A tryptophan on one helix was the most distinctive residue of this site, which lay on a winged helix-turn-helix transcriptional regulator from Pseudomonadota. The rest of the site was also mostly helical, mixing leucines and aromatic rings with polar and charged side chains.

Target sequence: MASETRLAILRMLAKPGERFAGQWSADPGETGVCMTLIAEALGVSQPTTSRHLDLLRQAGFLTVRRHHKWSYCKRDEAAIADYLTWLAAELGQ

The binder was a nanobody (VHH), starting from this sequence: QLQLVESGGGLVQAGGSMRLSCAASRNIRYYIVGWHRQAPGKQRELVAKINRVDIDYADSVKGRFTISRDNTKNTVYLQMNSLKVEDTAVYYCAASLVLLGVEYWGQGTQVTVSS

Here is the predicted structure of the unmutated complex.
Amino acid sequence: MASETRLAILRMLAKPGERFAGQWSADPGETGVCMTLIAEALGVSQPTTSRHLDLLRQAGFLTVRRHHKWSYCKRDEAAIADYLTWLAAELGQ
Amino acid sequence: QLQLVESGGGLVQAGGSMRLSCAASRNIRYYIVGWHRQAPGKQRELVAKINRVDIDYADSVKGRFTISRDNTKNTVYLQMNSLKVEDTAVYYCAASLVLLGVEYWGQGTQVTVSS
């Protein structure tokens, strides 16, 4: 359940310009997606969303930027690719 | 699957120092790793946590304990300085993967601080 939510977050941030085209506060592809919109997309509270986002940040899968008074999240594509390579090796050895 | 083996525990006088090691059987690069402790009659508590971005400490050990990680050796360390009797506990290493929702624990190592 909790890990499914974190996976869903990464999936929805894969094409932010397409999925969050309605974000008017900043360019979702360039600046990132506002935490409020991620929470709305998940259908869960902002505190719960913030906890998942922080776990993903701690694991290195996304970065959080503060712009004015909003928090914006972007995937770290290199980290995600490296993780997938690492995971494949762990499962195949 | 992932095996964690703590070592370095033992008996030490108050004011002394000790270093705990947590050796992992596999690469722990993407794990969040923490040291926890459980004193007799008390609940297990987080002591220190290290991840890819930052480090957190319990208030009771801040300034005295230092957590570090050597990914080339798949090992996490807990350097404990200025030890107090209340630091007496079994110390456990734990590691988790946030995307898979799995958590692994070591067997624990006893730390006894005598006055």

Every contact and binding outcome here was inferred from predicted structures, with nothing measured. Numbering runs sequentially along each chain and follows no antibody scheme.

At the start, the binder's CDR1 lay against target Trp86 and its neighbours, CDR2 met target Arg57 to Ala59, and CDR3 reached target Arg6, Leu10 and Phe61. Each round made replacements in the parent sequence, meaning the best binder so far.

## Round 1: V98H

Binder Val98, in CDR3, rested against target Arg6 and Leu55, and its backbone hydrogen-bonded to that arginine. When V98H was introduced, the predicted verdict for binding was impairment. The variant could not be placed reliably on the target, so a poor fit of the larger, more polar ring was only an inference.

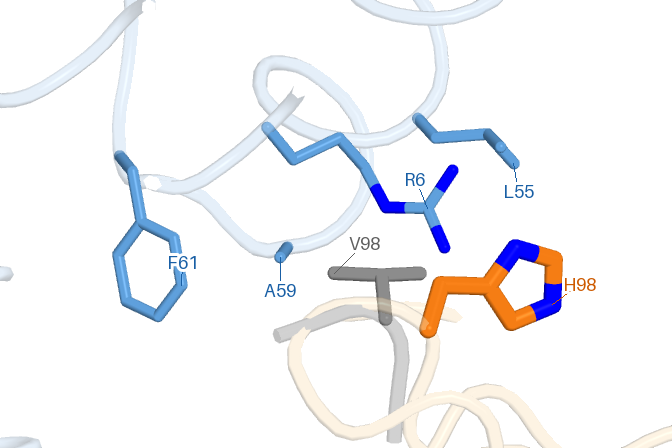
V98H near target Arg6, Leu55, Ala59 and Phe61, with the old side chain gray, the new one orange and target residues blue. Here and below, any dashes link polar atoms that lie close in one sampled model; some don't hold up in repeat predictions, and the text doesn't count them.

## Round 2: V98L

V98L lengthened the same valine, beside target Arg6 and Leu55, by one carbon. In predicted binding, the advantage went to the parent sequence. Again no dependable complex emerged. Since leucine is also nonpolar, valine's compact, branched shape may have mattered.

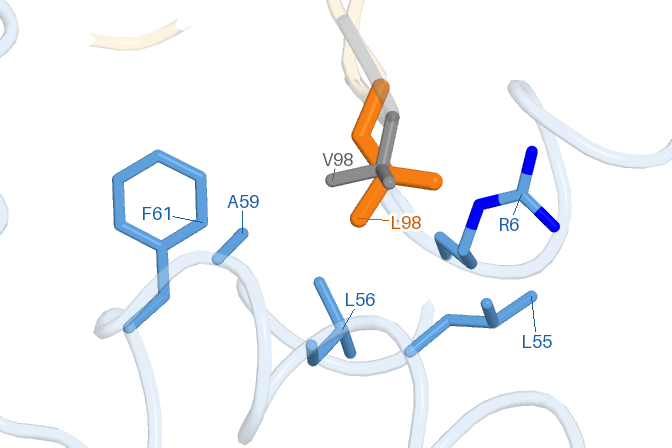
V98L beside target Arg6, Leu55, Leu56 and Phe61.

## Round 3: N51W+L99F

Binder Asn51, in CDR2, touched and hydrogen-bonded to target Gln58, while binder Leu99, in CDR3, sat among target Arg6, Leu10, Phe61 and Tyr83. N51W+L99F was classified by prediction as strongly affinity-reducing. Its binding geometry was uncertain. Crowding was plausible, but neither bulky replacement could be blamed alone.

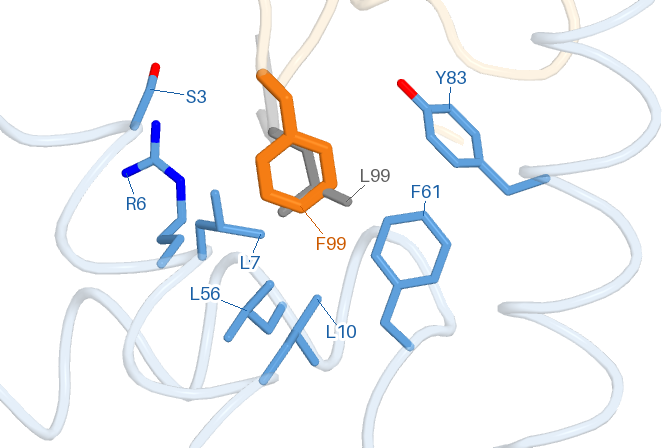
L99F among target Arg6, Leu10, Phe61 and Tyr83.

## Round 4: N51D

N51D turned the amide that hydrogen-bonded to target Gln58 into a carboxylate. The variant behaved in the models as a binder equivalent to the parent sequence, which was retained. Aspartate kept the contact without the hydrogen bond, suggesting that this bond contributed little.

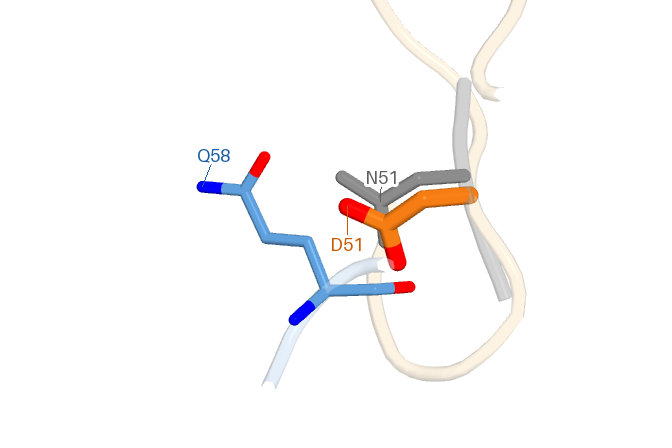
N51D next to target Gln58.

## Round 5: Y30F

Binder Tyr30, in CDR1, contacted target Phe61, Asp82, Tyr83 and Trp86, with hydrogen bonds to Asp82 and the backbone of Ala79 and Tyr83. Once evaluated, Y30F was predicted to bind more strongly than the parent sequence and was carried forward.

Phenylalanine stayed against target Asp82, Tyr83 and Trp86 without those bonds. Binder Asn27 gained a hydrogen bond to target Trp86, and binder Ile32 and Val98 reached target Gln58 and Ala59, respectively. Burying a hydroxyl means stripping water from it, and here its bonds may not have repaid that cost.

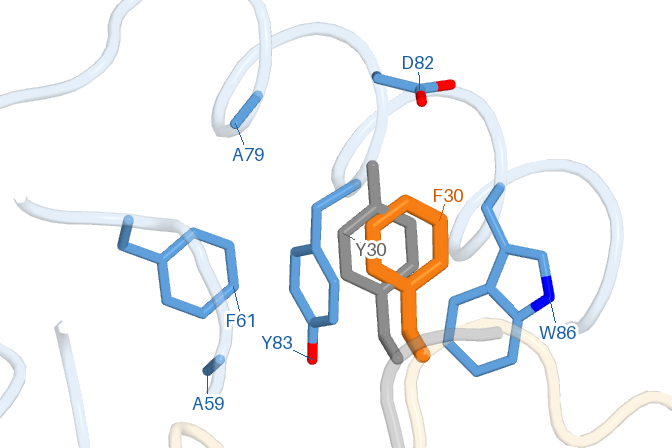
Y30F with target Phe61, Ala79, Asp82, Tyr83 and Trp86.

## Round 6: L97N

Binder Leu97, in CDR3, leaned on target Trp86. With L97N in place, the binder matched the parent sequence in predicted affinity, and the replacement was not kept. Asparagine only grazed target Tyr83 and Trp86, and binder Val98 lost target Ala59, so these nonpolar contacts seemed dispensable.

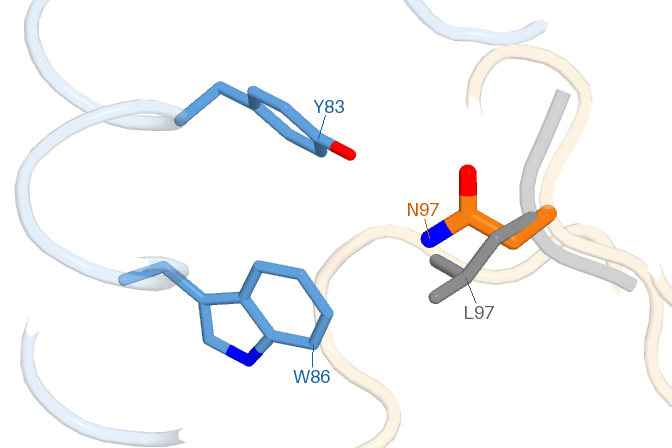
L97N beside target Tyr83 and Trp86.

## Round 7: N51T

Binder Asn51 still touched and hydrogen-bonded to target Gln58. On introducing N51T, the computed verdict for binding was improvement, and the replacement joined Y30F in the parent sequence. Threonine contacted target Gln58 without the hydrogen bond, while binder Leu99 picked up contact with target Arg6. A compact side chain that remained polar may have fitted better here.

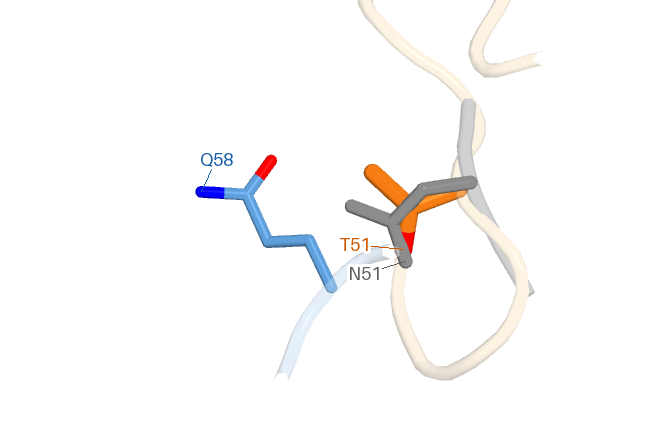
N51T alongside target Gln58.

## Round 8: F30E+G101R

Binder Phe30 lay against target Asp82, Tyr83 and Trp86, whereas binder Gly101, in CDR3, scarcely reached target Ser3 and Arg6. Between F30E+G101R and the parent sequence, predicted binding favored the parent.

Glutamate kept the two aromatic contacts, and arginine only brushed target Met1 to Glu4. Binder Arg29 traded its salt bridge with target Asp82 for a hydrogen bond to that residue's backbone, and the Asn27 and Ile32 interactions the binder had gained in round 5 disappeared. Repulsion between glutamate and target Asp82 was plausible, although the replacements were not tested separately.

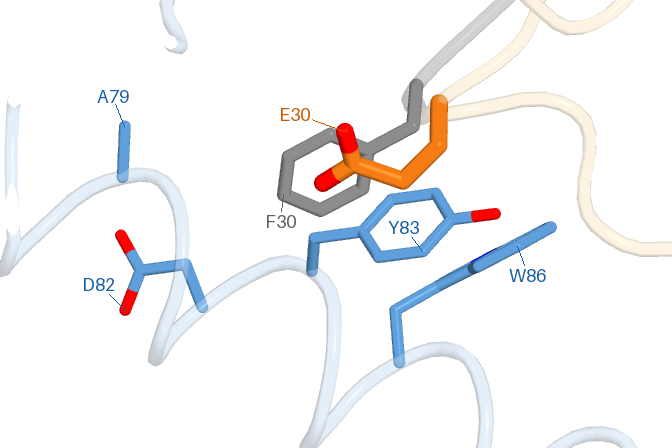
F30E near target Ala79, Asp82, Tyr83 and Trp86.

## Round 9: G101D

G101D added a negative charge where glycine had hardly touched target Ser3 and Arg6. The mutant's predicted class was affinity-neutral, so the parent sequence stood. Aspartate formed a salt bridge with target Arg6 and hydrogen bonds to Ser3 and the Ala2 backbone, but binder Leu99 lost contact with target Arg6. Polar contacts compete with water, which may explain the lack of net gain.

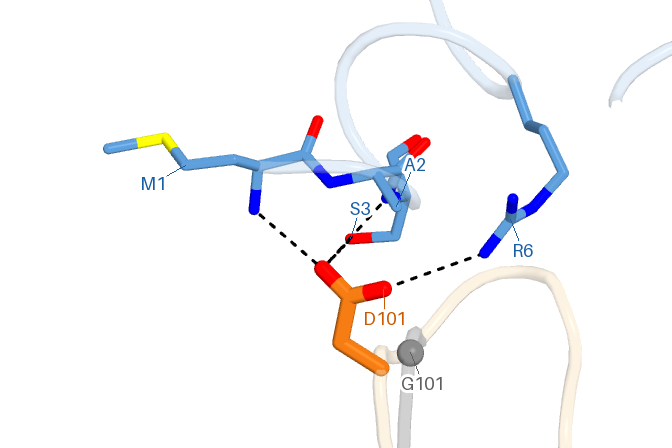
G101D with target Met1, Ala2, Ser3 and Arg6.

## Round 10: R29I

Binder Arg29, in CDR1, formed a salt bridge with target Asp82. Variant R29I was modelled as a compromised binder. Isoleucine merely skimmed target Trp86, and binder Asn27 lost its hydrogen bond to that ring. The charge pair probably helped hold CDR1 against the helix.

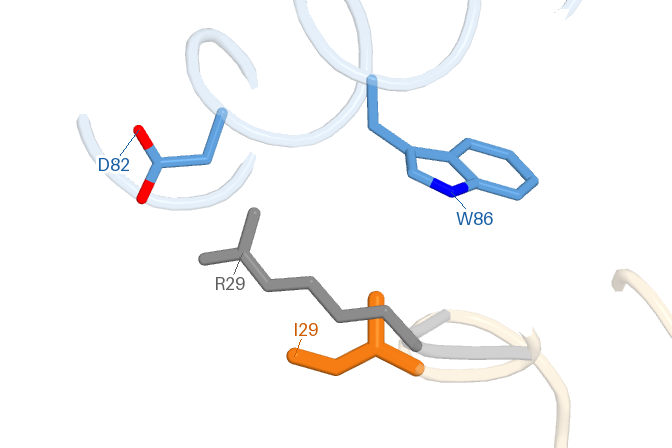
R29I near target Asp82 and Trp86.

## Round 11: L99K

Binder Leu99 now nestled among target Arg6, Leu7, Leu10, Phe61 and Tyr83. On evaluation, L99K was expected to bind far more weakly than the parent sequence. No trustworthy arrangement of the complex was found. A positive charge was presumably ill suited to a largely nonpolar pocket bordered by an arginine.

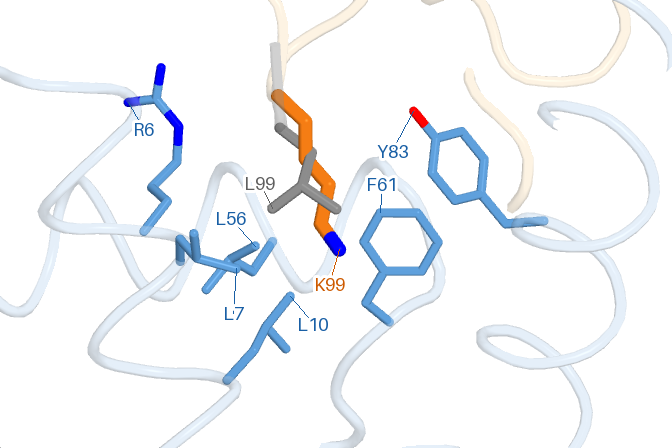
L99K among target Arg6, Leu7, Leu10, Phe61 and Tyr83.

## Round 12: I32V

Binder Ile32, in CDR1, rested on target Gln58. Carrying I32V, the binder underperformed the parent sequence in predicted affinity. Valine made no persistent target contact, and binder Leu99 lost target Arg6, although these changes did not establish a cause.

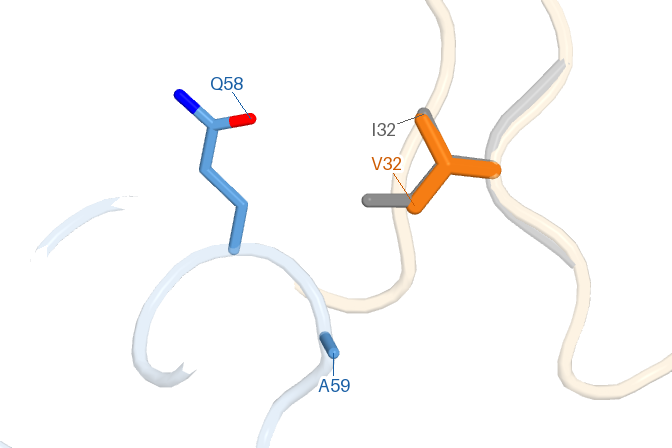
I32V beside target Gln58 and Ala59.

## Round 13: D54Q

Binder Asp54, in CDR2, made a salt bridge with target Arg57. When D54Q was introduced, the predicted verdict for binding was no change, and aspartate stayed. Glutamine hydrogen-bonded to the same arginine, perhaps an adequate substitute. Binder Val98 gained target Phe61, while binder Leu99 lost target Arg6.

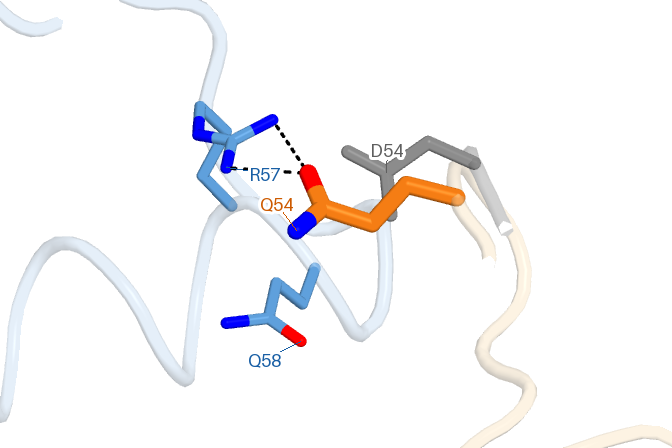
D54Q with target Arg57 and Gln58.

## Round 14: T51V

T51V exchanged a hydroxyl for a methyl on binder Thr51, which lay against target Gln58. The parent sequence held a large advantage in computed binding. Valine still touched target Gln58, but binder Ile32 no longer did, and CDR3 contacts shifted as in round 13. Because valine and threonine are nearly the same shape, polarity appeared important, consistent with the tolerance of asparagine and aspartate.

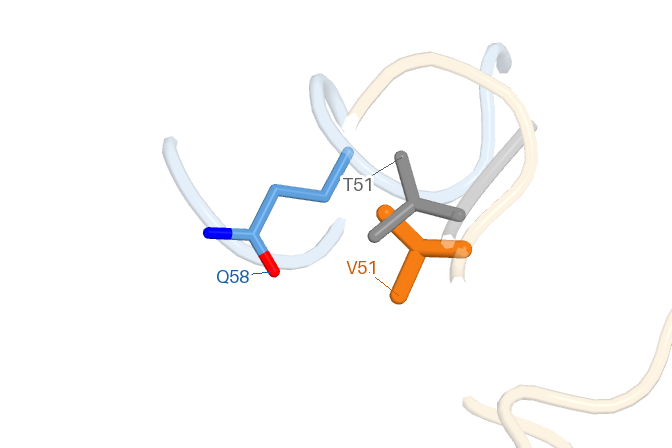
T51V next to target Gln58.

## Round 15: I32G

I32G removed the isoleucine side chain that touched target Gln58. The prediction classed this mutant as affinity-neutral, and it was not adopted. Glycine had no lasting target contact, while binder Val53 gained a backbone-to-backbone hydrogen bond with target Gln58. That bond may have compensated, but the contacts did not clearly explain why glycine was tolerated when valine was not.

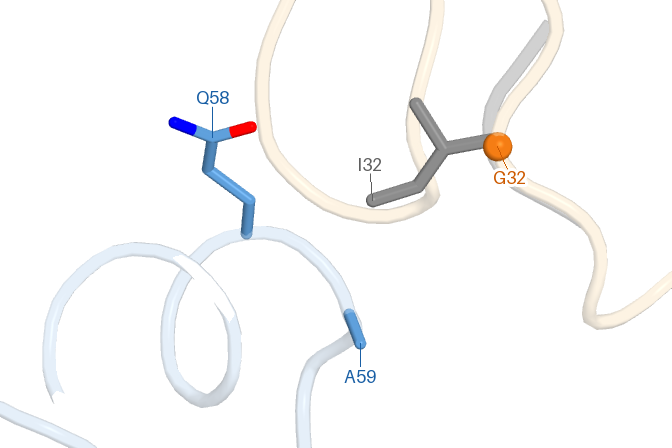
I32G near target Gln58 and Ala59.

## Round 16: I32F+V53Q

Binder Ile32 contacted target Gln58, and binder Val53, in CDR2, lay against target Arg57 and Gln58. Variant I32F+V53Q behaved in the models as an improved binder and became the parent sequence.

Phenylalanine spanned target Leu55, Gln58 and Ala59. Glutamine touched target Gln58 and Gly60 and made a backbone-to-backbone hydrogen bond with the former. Binder Asp54 also reached target Gln58, while binder Lys49 lost its hydrogen bond there. Broader coverage of this helix end probably helped, though the credit belonged to the pair.

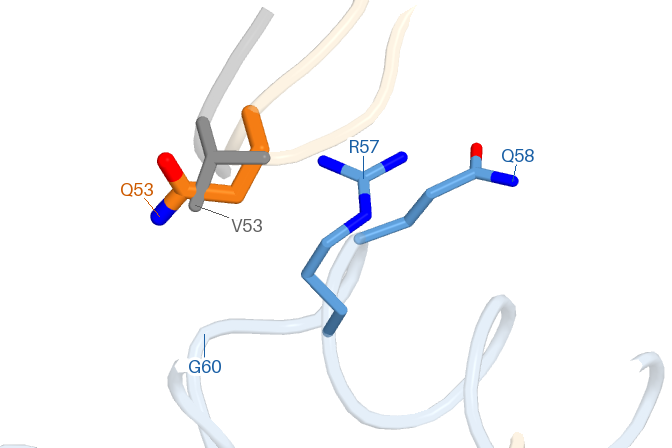
V53Q with target Arg57, Gln58 and Gly60.

## Round 17: V98D

Binder Val98 still touched target Arg6 and hydrogen-bonded to it through its own backbone. When evaluated, V98D was predicted to bind more weakly than the parent sequence. Aspartate made a salt bridge with target Arg6 and a backbone hydrogen bond to target Ser3, but binder Phe32 lost target Leu55 and binder Leu99 lost target Tyr83. The charge pair apparently did not make up for the disturbed nonpolar packing.

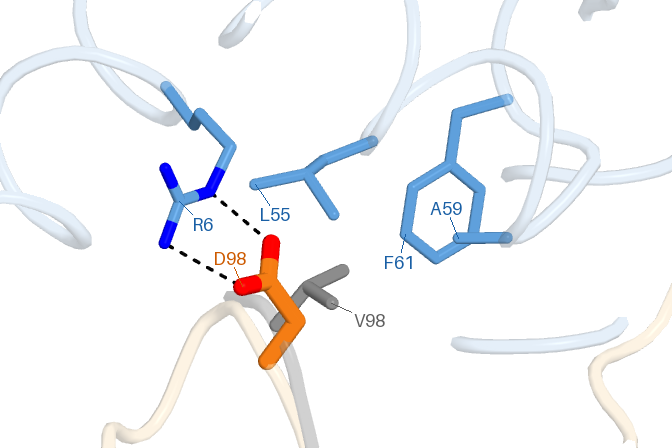
V98D beside target Arg6, Leu55, Ala59 and Phe61.

## What the predictions favored

The best design came from round 16 and carried Y30F+I32F+N51T+V53Q. It had a confidently modelled interface and was predicted to bind far better than the start.

Final sequence: QLQLVESGGGLVQAGGSMRLSCAASRNIRFYFVGWHRQAPGKQRELVAKITRQDIDYADSVKGRFTISRDNTKNTVYLQMNSLKVEDTAVYYCAASLVLLGVEYWGQGTQVTVSS

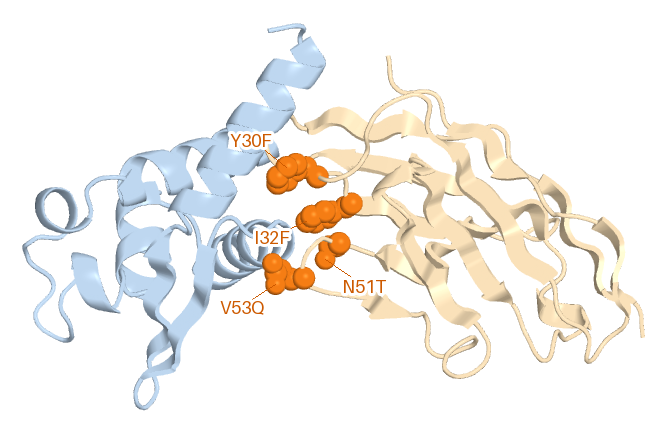
The final complex, with the target pale blue, the binder pale orange and side chains that differ from the start as orange spheres.

In CDR3, the predictions favored nonpolar side chains of particular size: binder Leu99 in the pocket formed by target Arg6, Leu7, Leu10, Phe61 and Tyr83, with the compact binder Val98 beside it. In CDR1, they favored phenylalanine over tyrosine at position 30, against target Tyr83 and Trp86, and binder Arg29 paired with target Asp82. Around target Gln58, they preferred a small polar residue at binder position 51, threonine being the best tried, together with the binder's Phe32 and Gln53 pair.

Binder positions 54, 97 and 101 each tolerated a polar or charged replacement without gain. The predictions argued against larger or charged residues at binder position 98, lysine at 99, valine at 32 or 51, and loss of the salt bridge at 29. Added hydrogen bonds and charge pairs were not enough by themselves to raise predicted affinity.